# Design review: a nanobody against trafficking protein particle complex subunit 2

The target is trafficking protein particle complex subunit 2 from a flowering plant (Mesangiospermae).

Target sequence: MATTACFIIVSRNDIPIYEAEVGVAAKREDAAQLHQFILHAALDIVQDLAWTTSAMYLKSVDRFNELVVSVYVTAGHTRLMLLHDSRNDDGIKSFFQDVHELYIKTLLNPLYLPGSRITSSHFDTKVRALARKYL

Its site combines a helical surface, carrying Leu34, Phe37, Ala41, Asp44, Ile45, Asp48 and Leu49, with a strand running from Val61 through Asp62 and Arg63 to Phe64. Loop residues such as Asp30 and Asn65 complete it.

The binder is a nanobody of 121 residues, numbered sequentially along the chain.

Starting sequence: QWQLVESGGGLVQAGGSLRLSCTASGFTFRNYMMGWYRQTAGNEREWVALIGYRGNTLYADSVKGRFTISRDNAKNTVYLQMNSLKPEDTAVYYCTAQSSRIRTPGPEEYWGQGTPVTVSS

Computed backbone of the complex, before any changes:
């Protein structure tokens, strides 16, 4: 399992709708702020890359020290983003694919307003289980 | 060849101000996230302030409200305005440039030699 794994889902309007720290706990009190800064800065890179490819899985798009940002973009321009130190690219791809399926199920729930925060504990539990499985 | 040159460090009384500058050459400055780290004796370098290539910023909790990072892409320079300085701010301050573009040629990060700052009580 990766030492660092910070996962976010960002709507097409650049609004964060889900966040989870899913790696081994970091000791630094400001680590979450740094992780969010790195992920937010990477959105500018994703915007540039989206014009150059039709692939959903963009692989690694940014790097900060030993950490890598990997990105998966849905057809609706929702961005699934992972900041990590994993060397298992196949695992990262599988993680994104399975979380994408969870996200599609959330969109099919008539009580869920698209683009709003995902507050389901079931979704959170499943995302964290997928992270333990693949990352 | 690349270079990061810090200036503006020195000795200042508590409550005073300093402005650090870091001028870059030998790489495409506007494509890099810039930052300031600091290091006290016997400790690891820690980030203090970071600025993205489009100007978004992040500050360590210990300096929020007192320090301001800014960049001037036309001058290839990043600044750290340090106000209301405390003795705890005494450290060697390092300028950094870290590539945000993993697919771009060149080193992933660059570091200056550091500029000492001493805040006396």
């Amino acid at each position: 399992m990766a030492t660092t794994a910070c996962f976010i889902i960002v709507s097409r309007n650049d609004i964060p709708i889900y966040e989870a720290e899913v790696g081994v706990a970091a000791k630094r009190e400001d680590a979450a702020q740094l992780h969010q800064f790195i992920l937010h800065a990477a959105l500018d890179i994703v915007q540039d890359l989206a014009w150059t490819t039709s692939a959903m899985y963009l692989k690694s798009v940014d790097r900060f020290n030993e950490l890598v940002v990997s990105v998966y973009v849905t057809a609706g321009h929702t961005r699934l983003m992972l900041l990590h130190d994993s060397r298992n690219d196949d695992g990262i791809k599988s993680f994104f694919q399975d979380v994408h399926e969870l996200y599609i199920k959330t969109l099919l729930n008539p009580l869920y307003l698209p683009g709003s925060r995902i507050t389901s504990s079931h979704f959170d539990t499943k995302v964290r289980a997928l992270a333990r499985k693949y990352l | 060849q690349w270079q990061l040159v810090e200036s503006g460090g020195g000795l200042v009384q508590a409550g005073g101000s300093l402005r650090l500058s870091c001028t870059a050459s030998g790489f495409t400055f506007r494509n890099y996230m810039m930052g300031w780290y600091r290091q006290t004796a016997g400790n690891e370098r820690e980030w203090v302030a970071l600025i993205g290539y489009r100007g978004n910023t992040l500050y360590a909790d210990s300096v929020k409200g007192r320090f301001t990072i800014s960049r001037d892409n036309a001058k290839n320079t990043v600044y750290l305005q340090m106000n209301s300085l405390k003795p705890e701010d005494t450290a060697v301050y390092y300028c950094t440039a870290q590539s945000s573009r993993i697919r771009t040629p060149g080193p992933e990060e660059y570091w200056g030699q550091g500029t000492p700052v001493t805040v006396s009580s």

At the start, binder Met33, Leu50 and Leu58 rest against target Phe37, while CDR3 lies along the strand. Salt bridges join binder Arg54 to target Asp44 and binder Glu108 to target Arg63. All structures and binding effects here come from computation, not measurement.

## CDR2 and CDR3 beside target Asp62 and Arg63

Binding-wise, the Y53R candidate is predicted to be about unchanged from the start. In CDR2, Tyr53 leans on target Ile45, whereas arginine forms a salt bridge with target Asp62 and a hydrogen bond to the target backbone at Ala41. Binder Arg101 also leaves Ile45. The polar gains may simply offset the lost packing, and tyrosine stays.

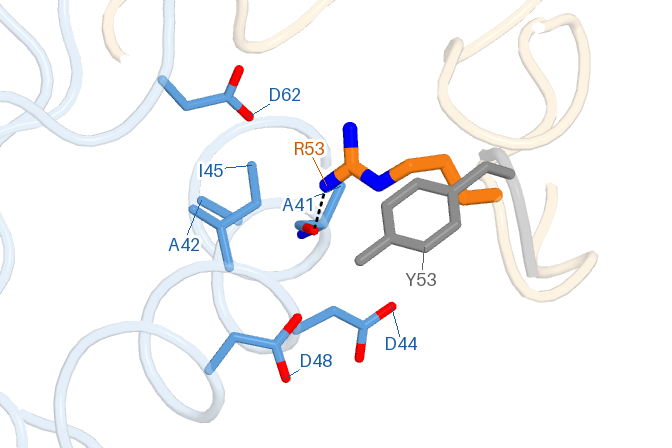
Y53R is shown with the old side chain gray, the new one orange and target residues blue, including Ala41, Ile45 and Asp62. Only one of the repeated predictions is pictured each time, with dashes for its possible hydrogen bonds; the description keeps to bonds found in a majority of the models.

With E108D, the binder is expected to bind about as strongly as the best design so far, still the starting one. Either acid at this CDR3 position sits against target Arg63 and pairs with its charge, so the shorter reach appears sufficient. Glu108 is retained.

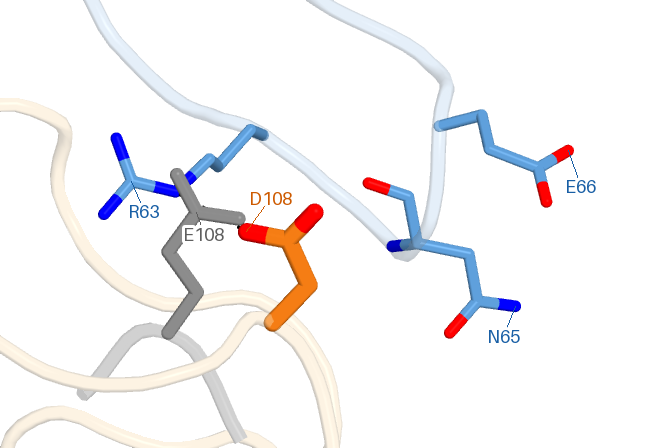
E108D is shown beside target Arg63, Asn65 and Glu66.

R101P probably makes a far better binder, according to the prediction. Arg101 in CDR3 contacts target Ile45, while proline lies against target Arg63. Its neighbours rearrange: binder Ile102 gives up target Ser60, Asp62 and Arg63 for Ile45, binder Ser100 hydrogen-bonds to target Asp62, and binder Arg103 to the backbone of target Ala41. Proline restricts the backbone and may favor a loop shape that fits the site. This becomes the best design so far.

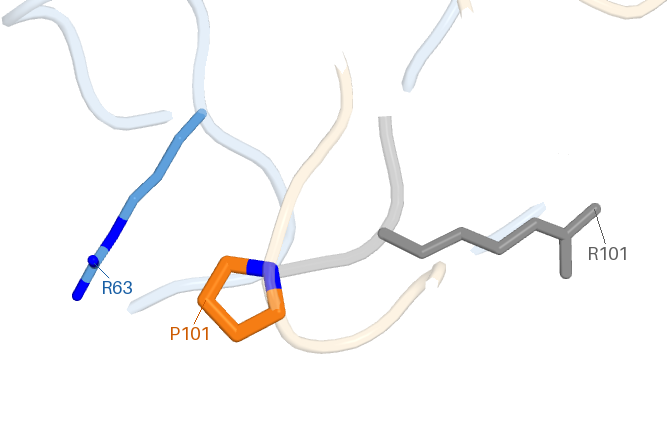
R101P is shown near target Arg63, with the old binder laid onto the new pose.

## The CDR2 edge at target Phe37 and His40

The computed call for N56F is that binding is sharply down. Binder Asn56 only grazes target Phe37 and His40, and phenylalanine presses against both. However, binder Trp47 and Leu58 lose target Leu34, with Trp47 picking up target Gln33, and binder Asp61 loses its hydrogen bond to Gln33. Fitting the ring may disturb the adjoining interface, and the mutation is dropped.

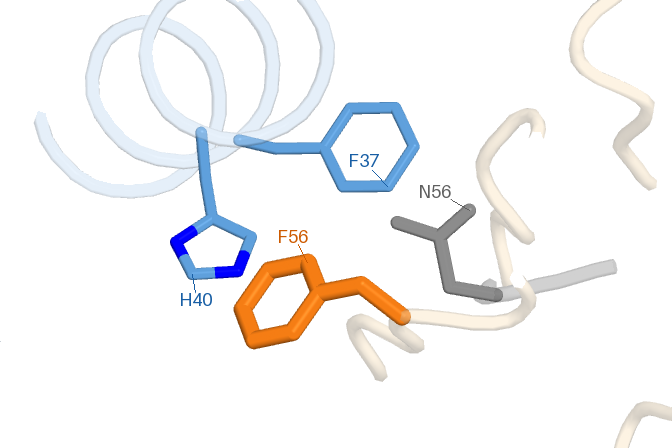
N56F is shown with target Phe37 and His40.

The N56Y candidate shows much poorer predicted binding. Tyrosine makes the same local contacts as phenylalanine. Binder Tyr53 gains target Ile45, and binder Arg103 swaps its bond to target Ala41 for a salt bridge with target Asp48. Yet the framework again loses contacts, Trp47 with target Asp30 and Asp61 with target Gln33, suggesting a similar disturbance. Asn56 stays.

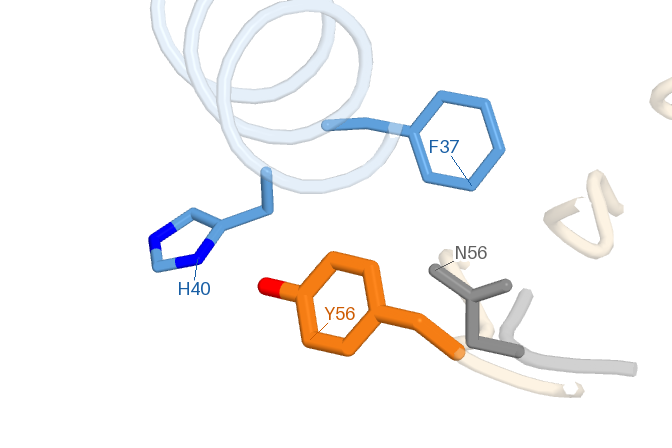
N56Y is shown with target Phe37 and His40.

## The CDRs across helix and strand

Think of P101D as a predicted downgrade to binding. Aspartate trades proline's contact with target Arg63 for one with target Ile45, and its backbone hydrogen-bonds to target Asp62. Binder Ile102 gains a backbone bond to target Val61 but loses Ile45, and framework bonds to target Gln33 disappear. Losing proline's constraint, or placing an acid near Asp62, could explain the decline. Pro101 is kept.

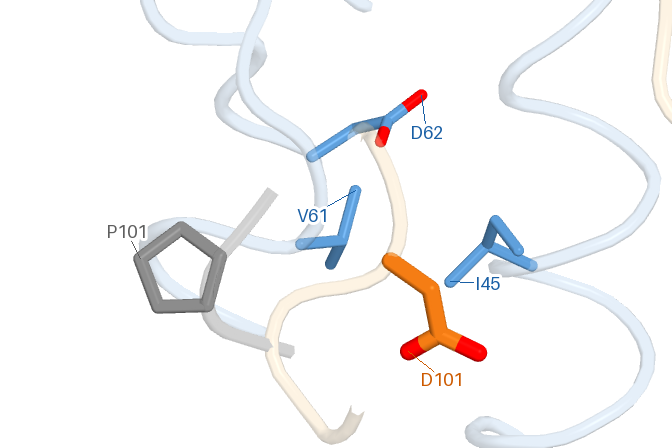
P101D is shown with target Ile45, Val61 and Asp62, with the old binder laid onto the new pose.

In modelled binding, the M33T candidate is impaired. Met33 in CDR1 spans target Phe37 and Phe64, but the shorter threonine reaches only Phe37. Binder Pro101 also loses target Arg63. New hydrogen bonds from binder Tyr37 and Gln98 to target Asn65 apparently cannot replace that packing, so methionine remains.

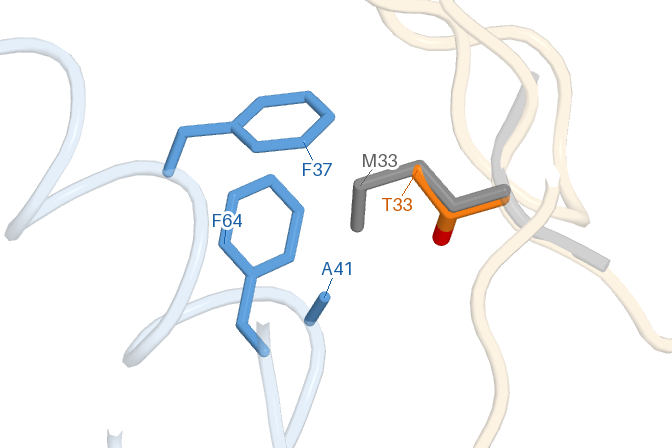
M33T is shown among target Phe37, Ala41 and Phe64.

With N56I, the binder is predicted to bind more weakly than the best design so far. Isoleucine replaces asparagine's light touch with packing against target Phe37 and Ala41. Binder Tyr53 gains target Ile45 and Asp62, but binder Ser100 and Arg103 lose their polar links to Asp62, and Arg103 its bond to Ala41. Closer packing at position 56 again seems to cost contacts elsewhere, and the mutation is not kept.

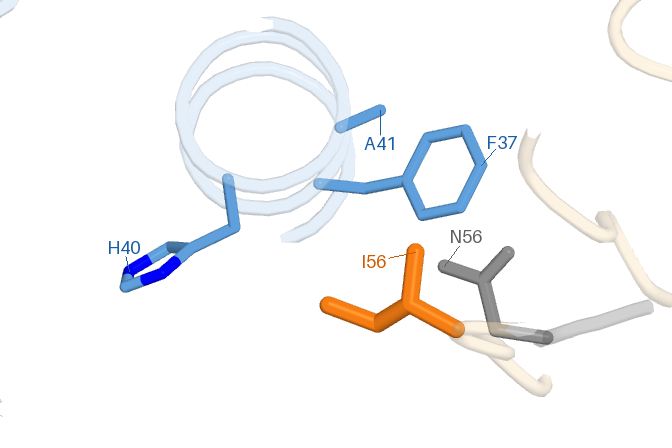
N56I is shown with target Phe37, His40 and Ala41.

S99G is computed to be a likely better binder. Ser99 in CDR3 only brushes target Arg63, and glycine is similarly marginal beside target Asp62 and Arg63, so the effect is probably indirect, perhaps through greater backbone freedom. Binder Tyr53 gains packing against target Ile45 and a hydrogen bond to Asp62, and binder Tyr37 bonds to target Asn65, although binder Asp61, Ser100 and Arg103 give up hydrogen bonds. Gly99 joins Pro101 in the best design so far.

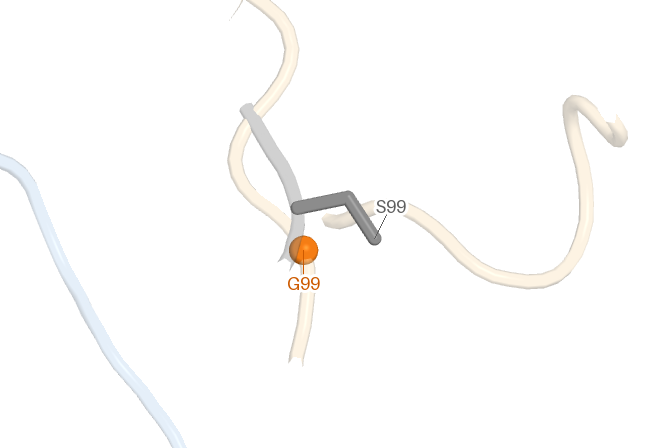
S99G is shown with no target residue close enough to be drawn.

## CDR2 along the target's helical face

For Y53R on this updated design, the call is that predicted binding is down. Tyr53 now lies against target Ala41 and Ile45 while hydrogen-bonding to target Asp62. Arginine again bonds to the Ala41 backbone and pairs with Asp62, but the ring's packing goes, as do contacts from binder Tyr37 to target Asn65 and binder Leu50 to target Phe64. The earlier neutral swap may cost more here because tyrosine is doing more. Tyr53 stays.

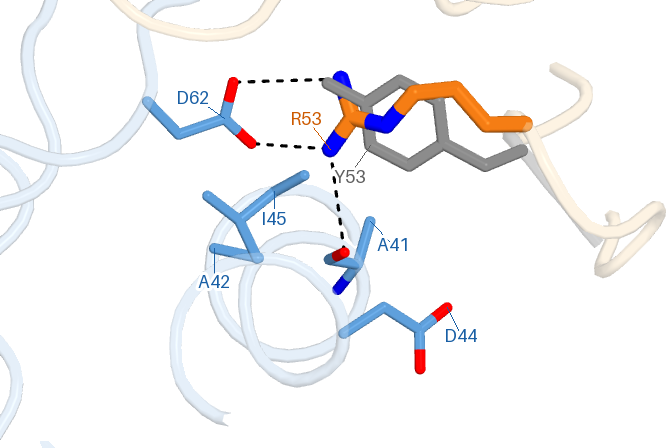
Y53R is shown with target residues including Ala41, Ile45 and Asp62.

The N56W candidate shows poorer modelled binding. Tryptophan covers target Phe37, His40 and Ala41, where asparagine makes little contact. Meanwhile binder Met33 loses target Phe64, binder Ser100 its backbone bond to target Asp62, and binder Glu108 its packing against target Arg63. The trade resembles the others at this position, though size alone cannot explain why tryptophan costs less than the smaller rings. Asn56 is retained.

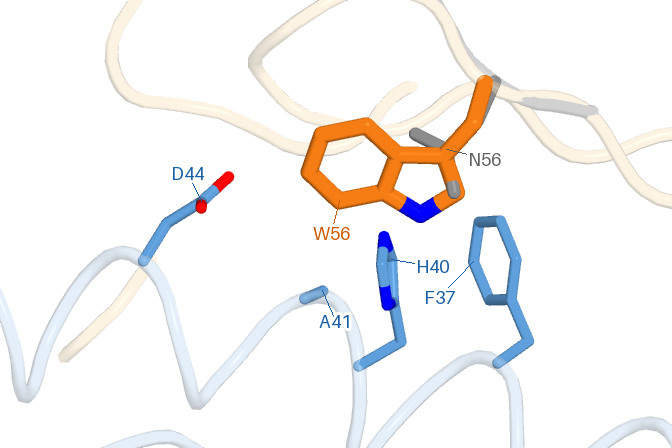
N56W is shown with target Phe37, His40, Ala41 and Asp44.

Think of L50W as a large downgrade to expected binding. Binder Leu50 sits against target Phe37 and Phe64, and tryptophan keeps both while adding target Leu34. Elsewhere, binder Tyr37, Pro101 and Ile102 lose target Asn65, Ser60 and Ile45, respectively. The bulky ring may prop the surfaces apart, and it is not carried forward.

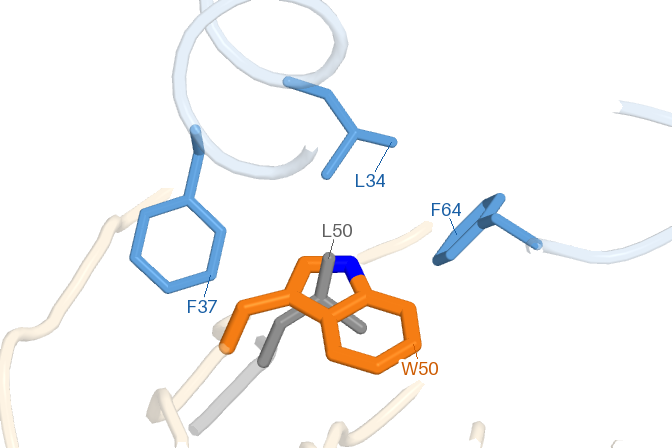
L50W is shown among target Leu34, Phe37 and Phe64.

Binding-wise, the G52W candidate is predicted to be severely impaired. Binder Gly52 scarcely meets target Phe37. Tryptophan instead settles on target Ala41, while binder Tyr53 loses both Ala41 and its bond to target Asp62, and binder Leu50 loses Phe37. The new side chain seems to crowd out its neighbours, so glycine stays.

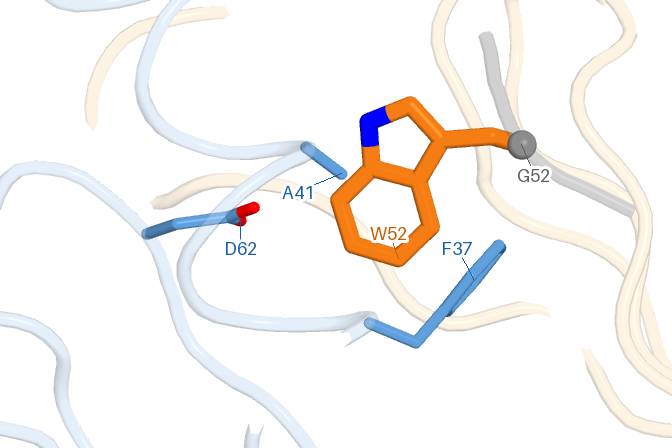
G52W is shown with target Phe37, Ala41 and Asp62.

With G52T, the binder is computed to bind more weakly than the best design so far. Threonine makes fuller contact with target Phe37 than glycine does, but binder Ser100 loses its backbone bond to target Asp62 and binder Ile102 leaves target Ile45. Even a modest side chain may be too much here, or the loop may need glycine's backbone angles. Gly52 is kept.

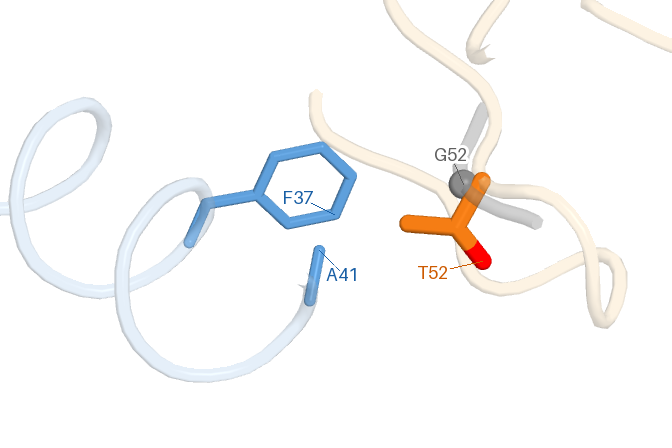
G52T is shown beside target Phe37 and Ala41.

L50I is predicted to give a better binder. Like leucine, isoleucine contacts target Phe37 and Phe64. Nearby, binder Met33 gains target Ala41 and binder Asn56 closes onto Phe37. Moving the branch point without adding volume may let the surrounding side chains seat more snugly. The mutation is carried forward.

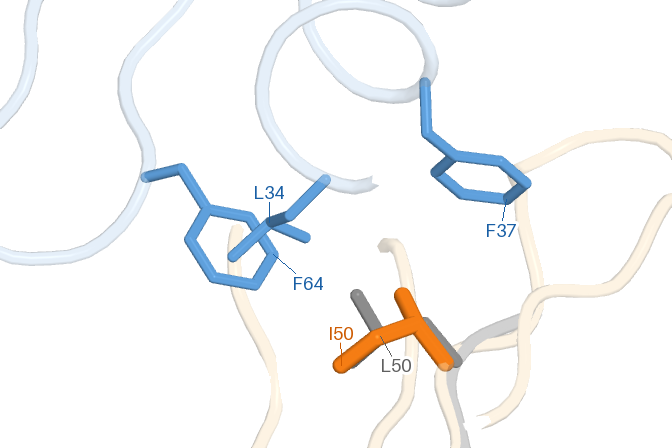
L50I is shown among target Leu34, Phe37 and Phe64.

## The whole interface

The best design overall combines L50I, S99G and R101P. It is predicted to bind far better than the start, and its interface is modelled with confidence.

Final sequence: QWQLVESGGGLVQAGGSLRLSCTASGFTFRNYMMGWYRQTAGNEREWVAIIGYRGNTLYADSVKGRFTISRDNAKNTVYLQMNSLKPEDTAVYYCTAQGSPIRTPGPEEYWGQGTPVTVSS

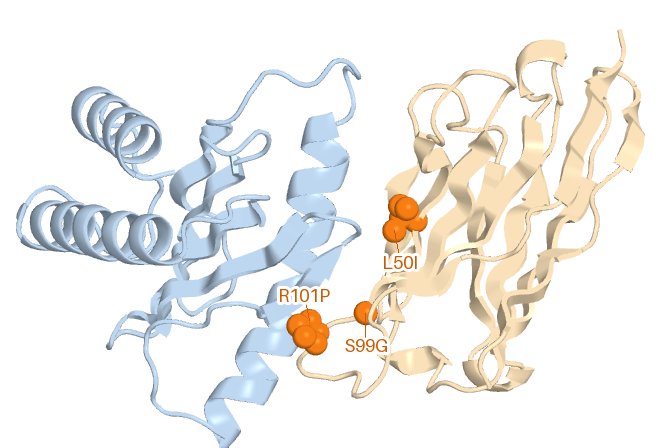
The final complex is shown with the target pale blue, the binder pale orange and the side chains that differ from the start as orange spheres.

The predictions favor medium-sized aliphatic side chains against target Phe37 and Phe64, namely binder Met33 and Ile50, with Leu58 and Trp47 extending the contact to target Leu34. In CDR3 they favor Gly99 and Pro101, in a loop that places Ile102 against target Ile45, Leu49 and Val61. With that loop, binder position 53 suits tyrosine, which both packs and hydrogen-bonds.

Binder Arg54, Arg103 and Glu108 pair with target Asp44, Asp48 and Arg63, respectively. Of these, only position 108 is varied, and either acid serves there.

The predictions disfavor shortening binder Met33 to threonine, enlarging position 50 to tryptophan, adding a side chain at Gly52, or replacing Asn56 with an aromatic or hydrophobic residue. Around target Phe37, added bulk repeatedly gains a local contact while the binder loses others across the site.